Side-chain swaps in an antibody Fv against a bacterial DUF4177 domain-containing protein

Target, the DUF4177 domain-containing protein: MNRSLGYLGYLDPPLREPVQPPIVYVRDELVWAYKQLARNLAKEDAPTEAELNALGADGWELTAIFTDSPFVYFYFKRLADSDGN

Starting Fv, with the heavy and light chains each numbered sequentially: VH: QVQLVESGPALVKPTQTLTLTCSFSGFSFERDGGMASWIRQPPGKALEWLALIAYNDMKYYSSSLKTRLTISKDTSKSQVVLTMTNMDPVDTATYYCARTRFDFEAIAYYFDLWGRGTLVTVSS VL: QPVLTQPPSASGTPGQRVTISCSGSSSKNAFGGASWYQQVPGTAPKLLIYGNNKRPSGVPDRFSGSKSATSASLAISGLQSEDEADYYCAAAYLNTTIILVFGGGTKLTVL

Computed backbone of the complex, before any changes:
Amino acid sequence: MNRSLGYLGYLDPPLREPVQPPIVYVRDELVWAYKQLARNLAKEDAPTEAELNALGADGWELTAIFTDSPFVYFYFKRLADSDGN
Amino acid sequence: QVQLVESGPALVKPTQTLTLTCSFSGFSFERDGGMASWIRQPPGKALEWLALIAYNDMKYYSSSLKTRLTISKDTSKSQVVLTMTNMDPVDTATYYCARTRFDFEAIAYYFDLWGRGTLVTVSS
Amino acid sequence: QPVLTQPPSASGTPGQRVTISCSGSSSKNAFGGASWYQQVPGTAPKLLIYGNNKRPSGVPDRFSGSKSATSASLAISGLQSEDEADYYCAAAYLNTTIILVFGGGTKLTVL
Repeated sequence: MNRSLGYLGYLDPPLREPVQPPIVYVRDELVWAYKQLARNLAKEDAPTEAELNALGADGWELTAIFTDSPFVYFYFKRLADSDGN
Repeated sequence: QVQLVESGPALVKPTQTLTLTCSFSGFSFERDGGMASWIRQPPGKALEWLALIAYNDMKYYSSSLKTRLTISKDTSKSQVVLTMTNMDPVDTATYYCARTRFDFEAIAYYFDLWGRGTLVTVSS
Repeated sequence: QPVLTQPPSASGTPGQRVTISCSGSSSKNAFGGASWYQQVPGTAPKLLIYGNNKRPSGVPDRFSGSKSATSASLAISGLQSEDEADYYCAAAYLNTTIILVFGGGTKLTVL
């Protein structure tokens, strides 16, 4: 199934019919990779704008922040590479 | 295998504009993703980073040279281009393109693959 | 302009352990993780260490890296004659924008 996070124009999509492939390259799959950045604010600072931009330049989108003082957890996602490119 | 090849070598007169192209072989920005940097090294001197073009087409430049530099990419040709204006004899150096990677844990950039380098001579 | 400082030279005899330091001009943690490069004269640099202490495939485990708050270190154990080269550290300065910085380089002589 196509997802609009997608590639369907730029990214935006009509559905693509597969050419009888033995494997999945005909249809893109939207698979999310996730990473967590944890900071102990008693000992360190939260990420700066420049640090966030470095993560964004590598394709990581900040999606959620969870605070459990003194800890803050930052959750990032990115489209998985390889077959999900 | 991924390979990087800089255009050149080049002989440029003072005040002219330098254009360098880095061609990626066995690699596609469009399919494989990636970031690229330009780095130079004057004869007998240290490496100097010039510019980075990132995944999201964000561009970053050396603070001392940013008014003279433009970096761009052509994903359809697997190429990265550097333009440097107002060349001067002190800009004579070997210019490298390098594939740039990011390490999430260390919030760190690194250059895991380098071209052979191209000599740019600016003669007065 | 952010600066990474390395000793201009280092030396050792075969079999010894040599360390090369890399320190930021700022006393605070504006630099991201360090990477290290070997350059044999007349050739392009080669990645030895990234993310402070990680080795890419094909780099011998006698090369190691570490980092403290504002300083990074490359260690070469079991020094060999082919280790004679220039060594550079690099890191991103991540204060208000992203600026990548190389150290001045260290010429390693194997005696």

All structures and binding effects here are model predictions, and experiments might show something different.

Step 1 swaps Y to W at heavy position 109, in CDR-H3, where the tyrosine rests against A54 on a target helix. Computed binding stays about level, and the starting design is kept. The tryptophan lies on the same alanine, while heavy F102 loses touch with it and light L94 leaves target E51. An alanine offers little surface, so a larger ring probably has little more to cover.

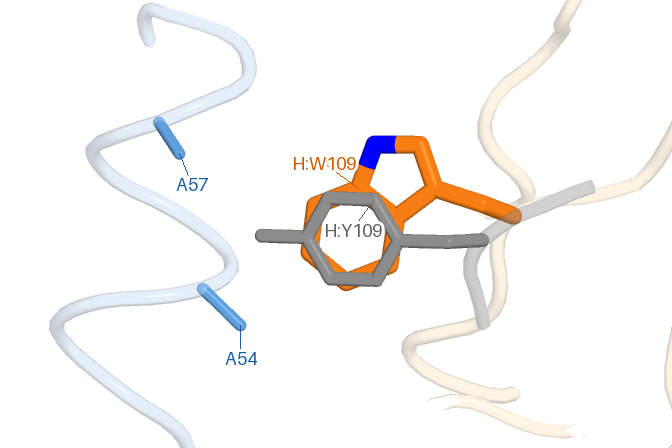
Y to W at heavy position 109 near target A54 and A57, with the old side chain in gray, the new one in orange and target residues in blue. These views use one predicted model apiece and draw its polar contacts as dashes; the text goes by what most predictions agree on, which may be fewer bonds.

Step 2 swaps F to Y at heavy position 104, also in CDR-H3. The phenylalanine sits among target K35, L55, W60 and F76, where helix, loop and strands meet. The result is a predicted loss, and the swap is dropped. The tyrosine variant cannot be placed on the target with confidence, so there are no new contacts to read. One possibility is that this largely nonpolar site has no room or partner for a hydroxyl.

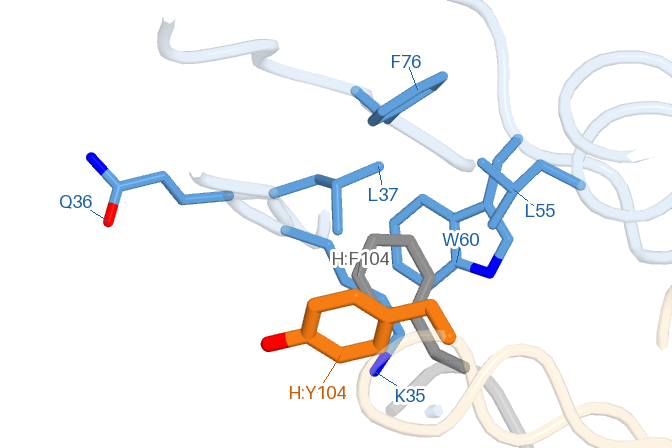
F to Y at heavy position 104, with target K35, Q36, L37, L55, W60 and F76.

Step 3 swaps G to R at heavy position 33, in CDR-H1, where the glycine makes no lasting contact with the target. Computed binding goes up sharply, and this becomes the best design so far. The arginine forms a salt bridge with target D81, hydrogen bonds to the backbone of L79 and N85, and lies against R78. Heavy I107 also picks up target L55. Arginine's long reach and its several hydrogen bond donors seem to suit this strand end and loop, enough to outweigh the nearby positive charge of R78.

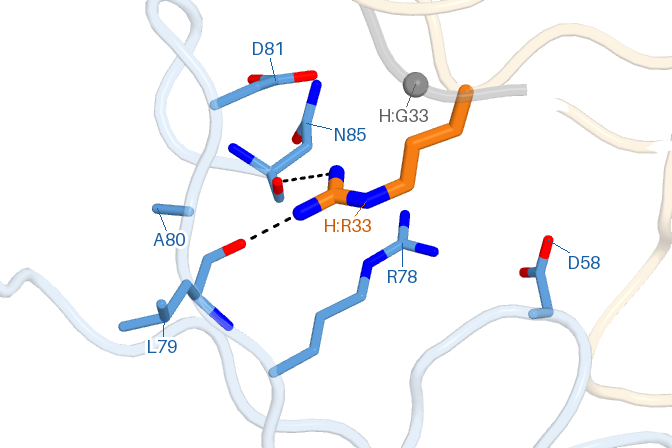
G to R at heavy position 33, with target D58, R78, L79, A80, D81 and N85.

Step 4 swaps M to K at heavy position 35, in CDR-H1, and N to A at light position 95, in CDR-L3. The methionine only grazes target D58, and the asparagine only grazes target A50. The pair comes out ahead in the prediction, and both swaps are carried forward. The lysine makes a salt bridge with D58 at the end of the helix, while the alanine remains at the fringe of A50. The new charge pair is a plausible source of the gain, but neither swap is tested alone.

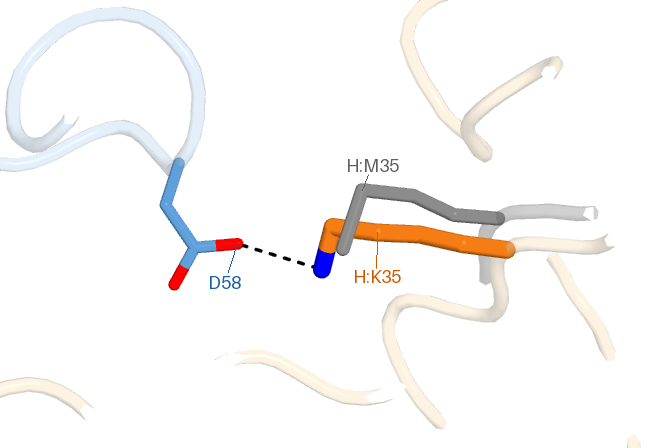
M to K at heavy position 35, with target D58.

Step 5 swaps Y to H at heavy position 55, in CDR-H2, and L to N at light position 94, in CDR-L3. The tyrosine brushes target D58 and G59, and the leucine leans on target E51. The prediction is essentially unchanged, so neither swap is kept. The histidine finds no stable partner, and the asparagine settles against A50 instead. Heavy F102 and light F31 gain contact with target A54 as light I98 loses it. These small exchanges may simply cancel.

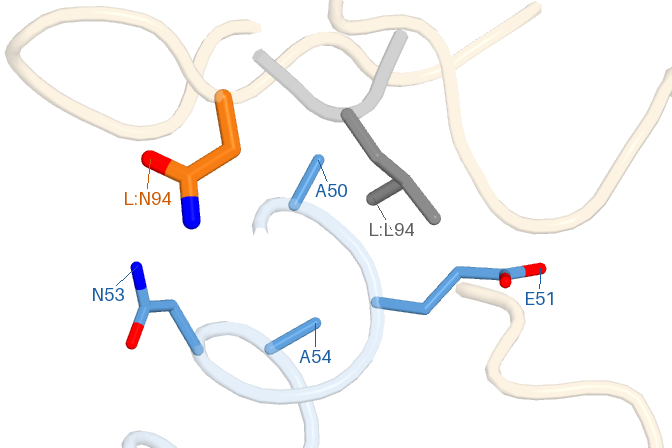
L to N at light position 94, with target A50, E51, N53 and A54.

Step 6 swaps R to G at heavy position 33, where the arginine engages target R78, L79, D81 and N85. This brings a large predicted loss, and the arginine stays. The glycine only skims D58 and R78, the salt bridge and backbone hydrogen bonds are gone, and heavy D32 now sits near the like charge of target D81. Together with step 3, this shows the arginine matters in the prediction with or without the lysine at heavy 35.

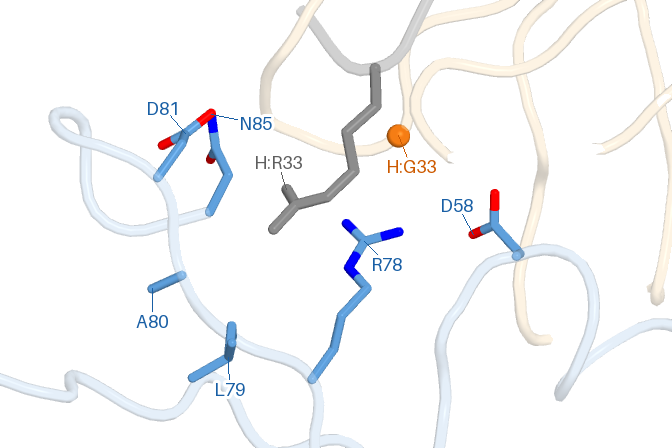
R to G at heavy position 33, with target D58, R78, L79, A80, D81 and N85.

Step 7 swaps F to H at heavy position 102, in CDR-H3, where the phenylalanine lies across target L55 and D58. The variant falls far behind in the prediction and is set aside. The histidine keeps both contacts, adds A54 and hydrogen bonds to D58. Elsewhere, heavy I107 lets go of target L55, and CDR-H2 trades a backbone hydrogen bond at target A57 for one at G59. The contacts alone do not explain so large a drop. A smaller, more polar ring may cover the leucine less well and cost more to pull out of water.

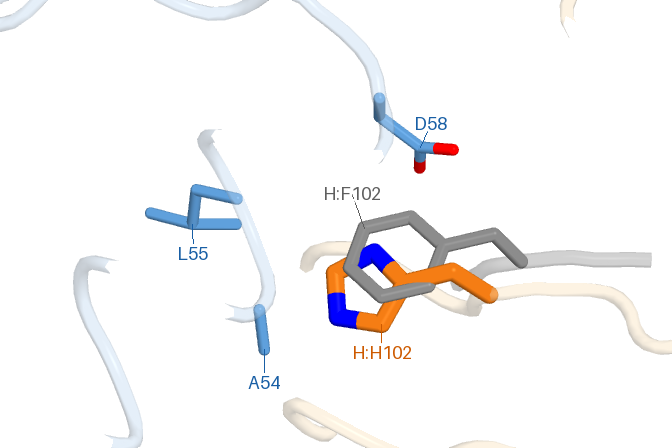
F to H at heavy position 102, with target A54, L55 and D58.

Step 8 swaps F to P at heavy position 102, again replacing the ring that covers target L55 and D58. Computed binding goes down steeply, and the phenylalanine is retained. The proline hardly reaches D58, the binder shifts on the target, and heavy F104 loses target K35 and L37. Proline is short and restricts the backbone, so it probably both uncovers the helix and disturbs the loop that presents F104.

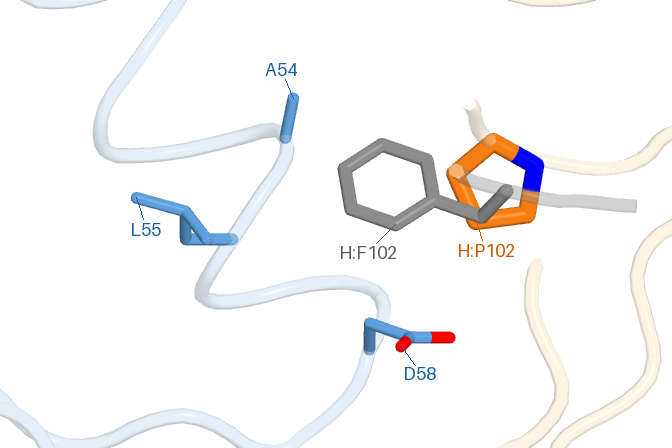
F to P at heavy position 102, with target A54, L55 and D58.

Step 9 swaps R to S at heavy position 31, in CDR-H1, and I to Y at heavy position 107, in CDR-H3. The arginine has only a glancing contact with target D81, while the isoleucine sits against target E51 and L55. The outcome is a predicted loss, and both swaps are dropped. The serine has no regular contact. The tyrosine touches E51 and hydrogen bonds to its backbone but misses L55, while heavy F102 loses target L55 and heavy F104 loses target W60. Poorer nonpolar packing could be the cause, though this step cannot separate the two swaps.

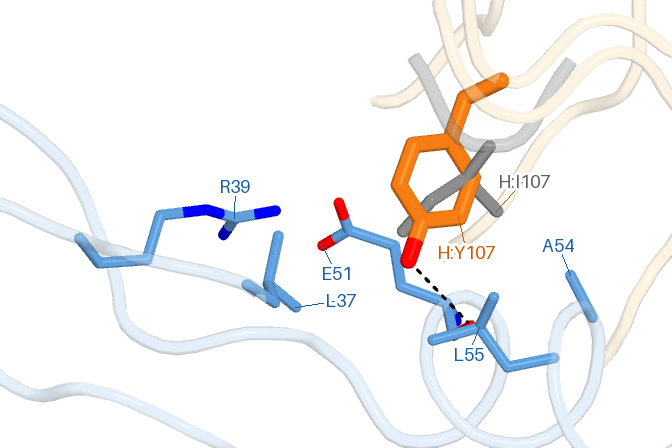
I to Y at heavy position 107, with target L37, R39, E51, A54 and L55.

Step 10 swaps Y to H at heavy position 55 and I to N at heavy position 107. The tyrosine sits at the edge of target D58 and G59, and the isoleucine covers target E51 and L55. This pair comes out far behind in the prediction and is not kept. The histidine hydrogen bonds to the backbone of target A57, and the asparagine holds E51 but not L55. The binder shifts, with light L94 and I98 coming away from target E51 and A54. Since the same histidine was part of a neutral pair in step 5, suspicion falls on the polar asparagine at a nonpolar patch, without proof.

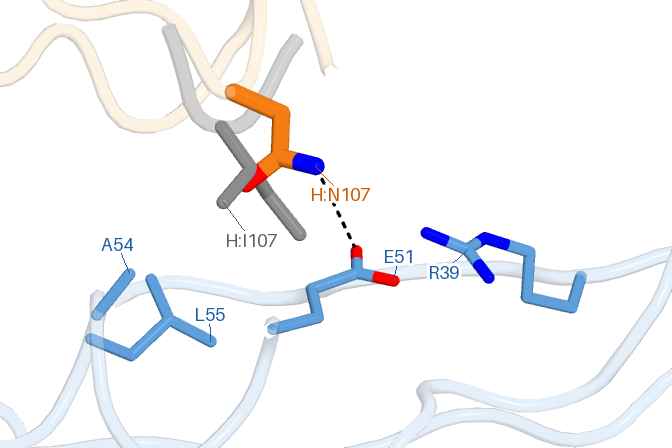
I to N at heavy position 107, with target R39, E51, A54 and L55.

Step 11 swaps R to K at heavy position 33 and F to H at heavy position 102. The arginine works with target R78, L79, D81 and N85, and the phenylalanine with target L55 and D58. Computed binding goes down by a wide margin, and the best design so far stands. The lysine keeps R78 and the hydrogen bond to L79 but loses the D81 salt bridge and the bond to N85. The histidine still touches L55 and D58. Lysine looks like an incomplete substitute, but the histidine alone caused a large predicted loss in step 7, so the lysine's share is unknown.

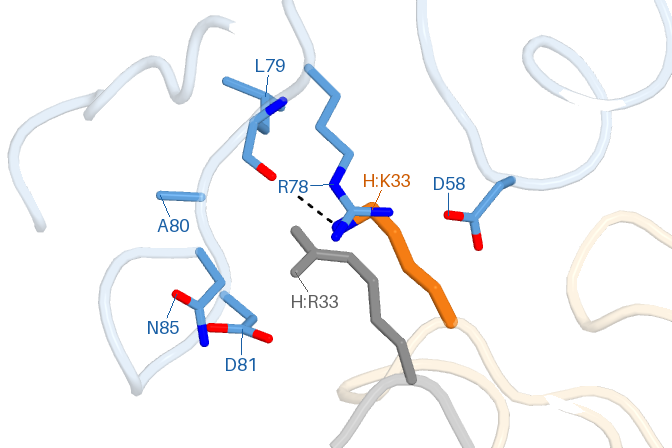
R to K at heavy position 33, with target D58, R78, L79, A80, D81 and N85.

Step 12 swaps Y to K at heavy position 55 and Y to K at heavy position 60, both in CDR-H2. The first tyrosine brushes target D58 and G59, and the second brushes target A57. The prediction shows no clear gain or loss, and the tyrosines stay. Neither lysine settles on the target, although heavy R31 gains a salt bridge with target D83. These positions appear peripheral, and positive charge without a partner seems to add little, even near an acidic surface.

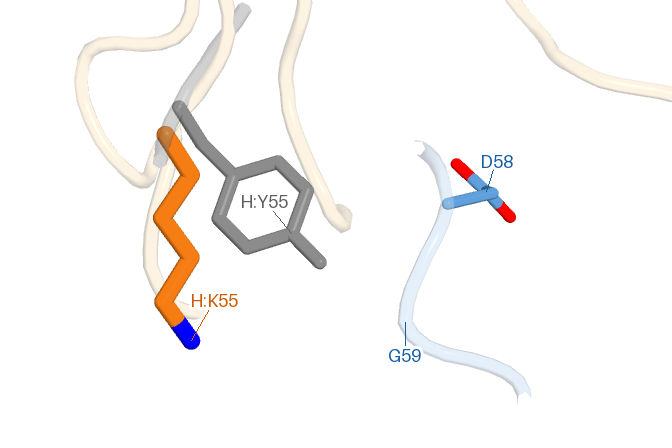
Y to K at heavy position 55, with target D58 and G59.

Step 13 swaps I to Y at heavy position 107 on its own, replacing the side chain that rests on target E51 and L55. It comes out behind in the prediction and is dropped. This time the tyrosine touches E51, A54 and L55, but heavy F104 loses target L37. So the tyrosine is unfavorable even without the serine of step 9. In both variants F104 gives up a contact, which suggests that a bulky ring here unsettles the rest of CDR-H3.

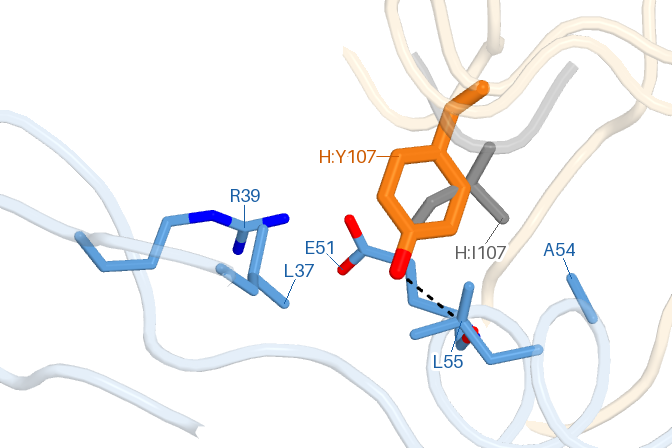
I to Y at heavy position 107, with target L37, R39, E51, A54 and L55.

Step 14 swaps I to L at heavy position 107 and Y to F at heavy position 109. The isoleucine contacts target E51 and L55, and the tyrosine by now only skirts target A54 and A57. Together they give a predicted gain and become the best design so far. The leucine keeps E51 and L55, and the phenylalanine sits more firmly on A54. Heavy K35 also closes in on target A57 and D58, though heavy N56 loses its hydrogen bond to A57. A reshaped aliphatic side chain and a ring without a hydroxyl may fit the helix more snugly, but the credit cannot be divided.

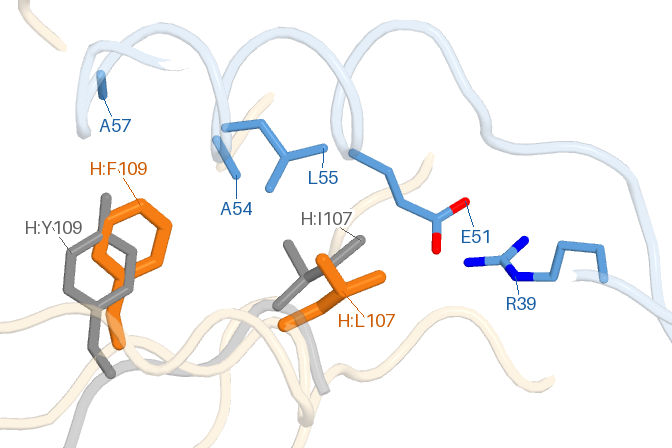
I to L at heavy position 107 and Y to F at heavy position 109, with target R39, E51, A54, L55 and A57.

Step 15 swaps K to R at heavy position 35, where the lysine lies along target A57 and D58 and forms a salt bridge with D58. The predicted loss is large, and the lysine is kept. The arginine preserves the salt bridge but not the close packing. In CDR-H2, heavy A54 loses target A57, heavy M58 loses target N53, and heavy N56 moves its hydrogen bond from target G56 to A57. With the charge unchanged, the likely problem is that arginine's broader tip fits this spot poorly.

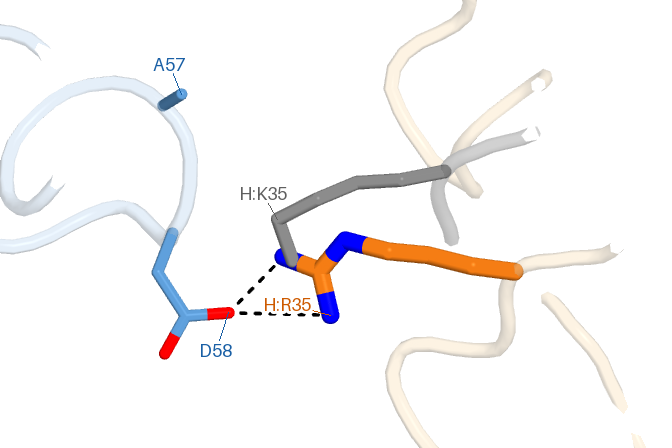
K to R at heavy position 35, with target A57 and D58.

Step 16 swaps F to D at heavy position 102, where the ring now spans target A54, L55 and D58. Computed binding drops heavily, and the swap is discarded. No reliable bound arrangement emerges for this variant. Aspartate would remove the nonpolar cover and put a negative charge near D58, a plausible explanation given that histidine and proline also fared poorly here.

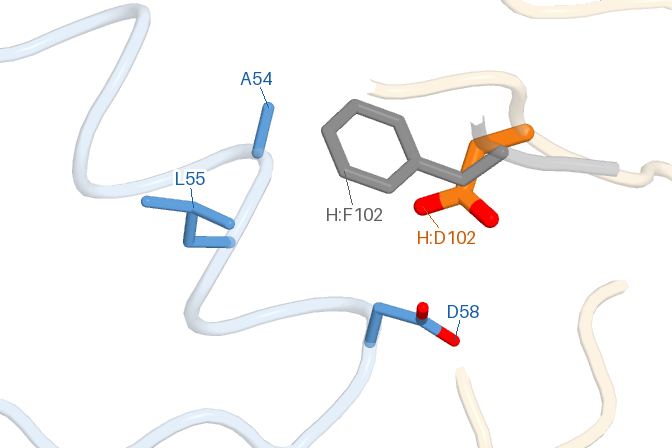
F to D at heavy position 102, with target A54, L55 and D58.

The best design overall is the one from step 14, which comes out far ahead of the start in the prediction and has a confidently modelled interface. It carries heavy R33, K35, L107 and F109, and light A95.

Final Fv: VH: QVQLVESGPALVKPTQTLTLTCSFSGFSFERDRGKASWIRQPPGKALEWLALIAYNDMKYYSSSLKTRLTISKDTSKSQVVLTMTNMDPVDTATYYCARTRFDFEALAFYFDLWGRGTLVTVSS VL: QPVLTQPPSASGTPGQRVTISCSGSSSKNAFGGASWYQQVPGTAPKLLIYGNNKRPSGVPDRFSGSKSATSASLAISGLQSEDEADYYCAAAYLATTIILVFGGGTKLTVL

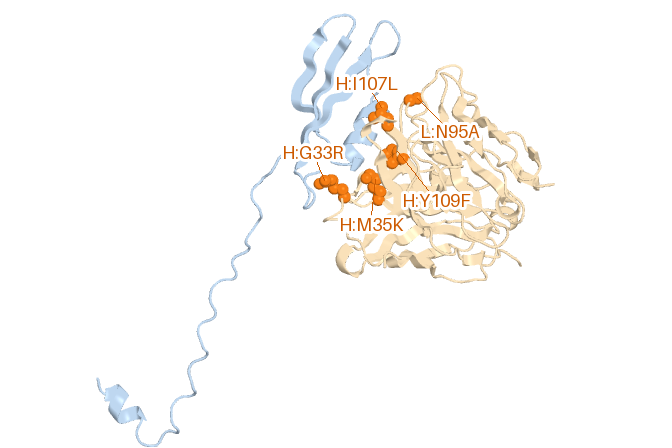
The final complex, with the target in pale blue, the binder in pale orange and the side chains that differ from the start as orange spheres.

For this target, the predictions favor nonpolar cover along the helix around A54 and L55, together with well-placed positive charges. Phenylalanine is preferred at heavy 102, across the helix, and at heavy 104, among target K35, Q36, L55, W60 and F76. Heavy 107 suits a medium-sized aliphatic side chain over target E51 and L55, with the best result coming from leucine paired with phenylalanine at heavy 109. The clearest single predicted gain is arginine at heavy 33, which reaches target D81 and the backbone of L79 and N85. At heavy 35, lysine is favored as the partner of target D58. Light L94, A95 and I98 complete the interface around target T48 and the near end of the helix, while heavy 55 and 60 appear tolerant of change.

The predictions argue against histidine, proline or aspartate at heavy 102, tyrosine at heavy 104 or 107, and probably asparagine at heavy 107. They also disfavor glycine at heavy 33 and arginine at heavy 35. Keeping a charge or adding a hydrogen bond does not appear to be enough when the side chain fits its patch of the target less well.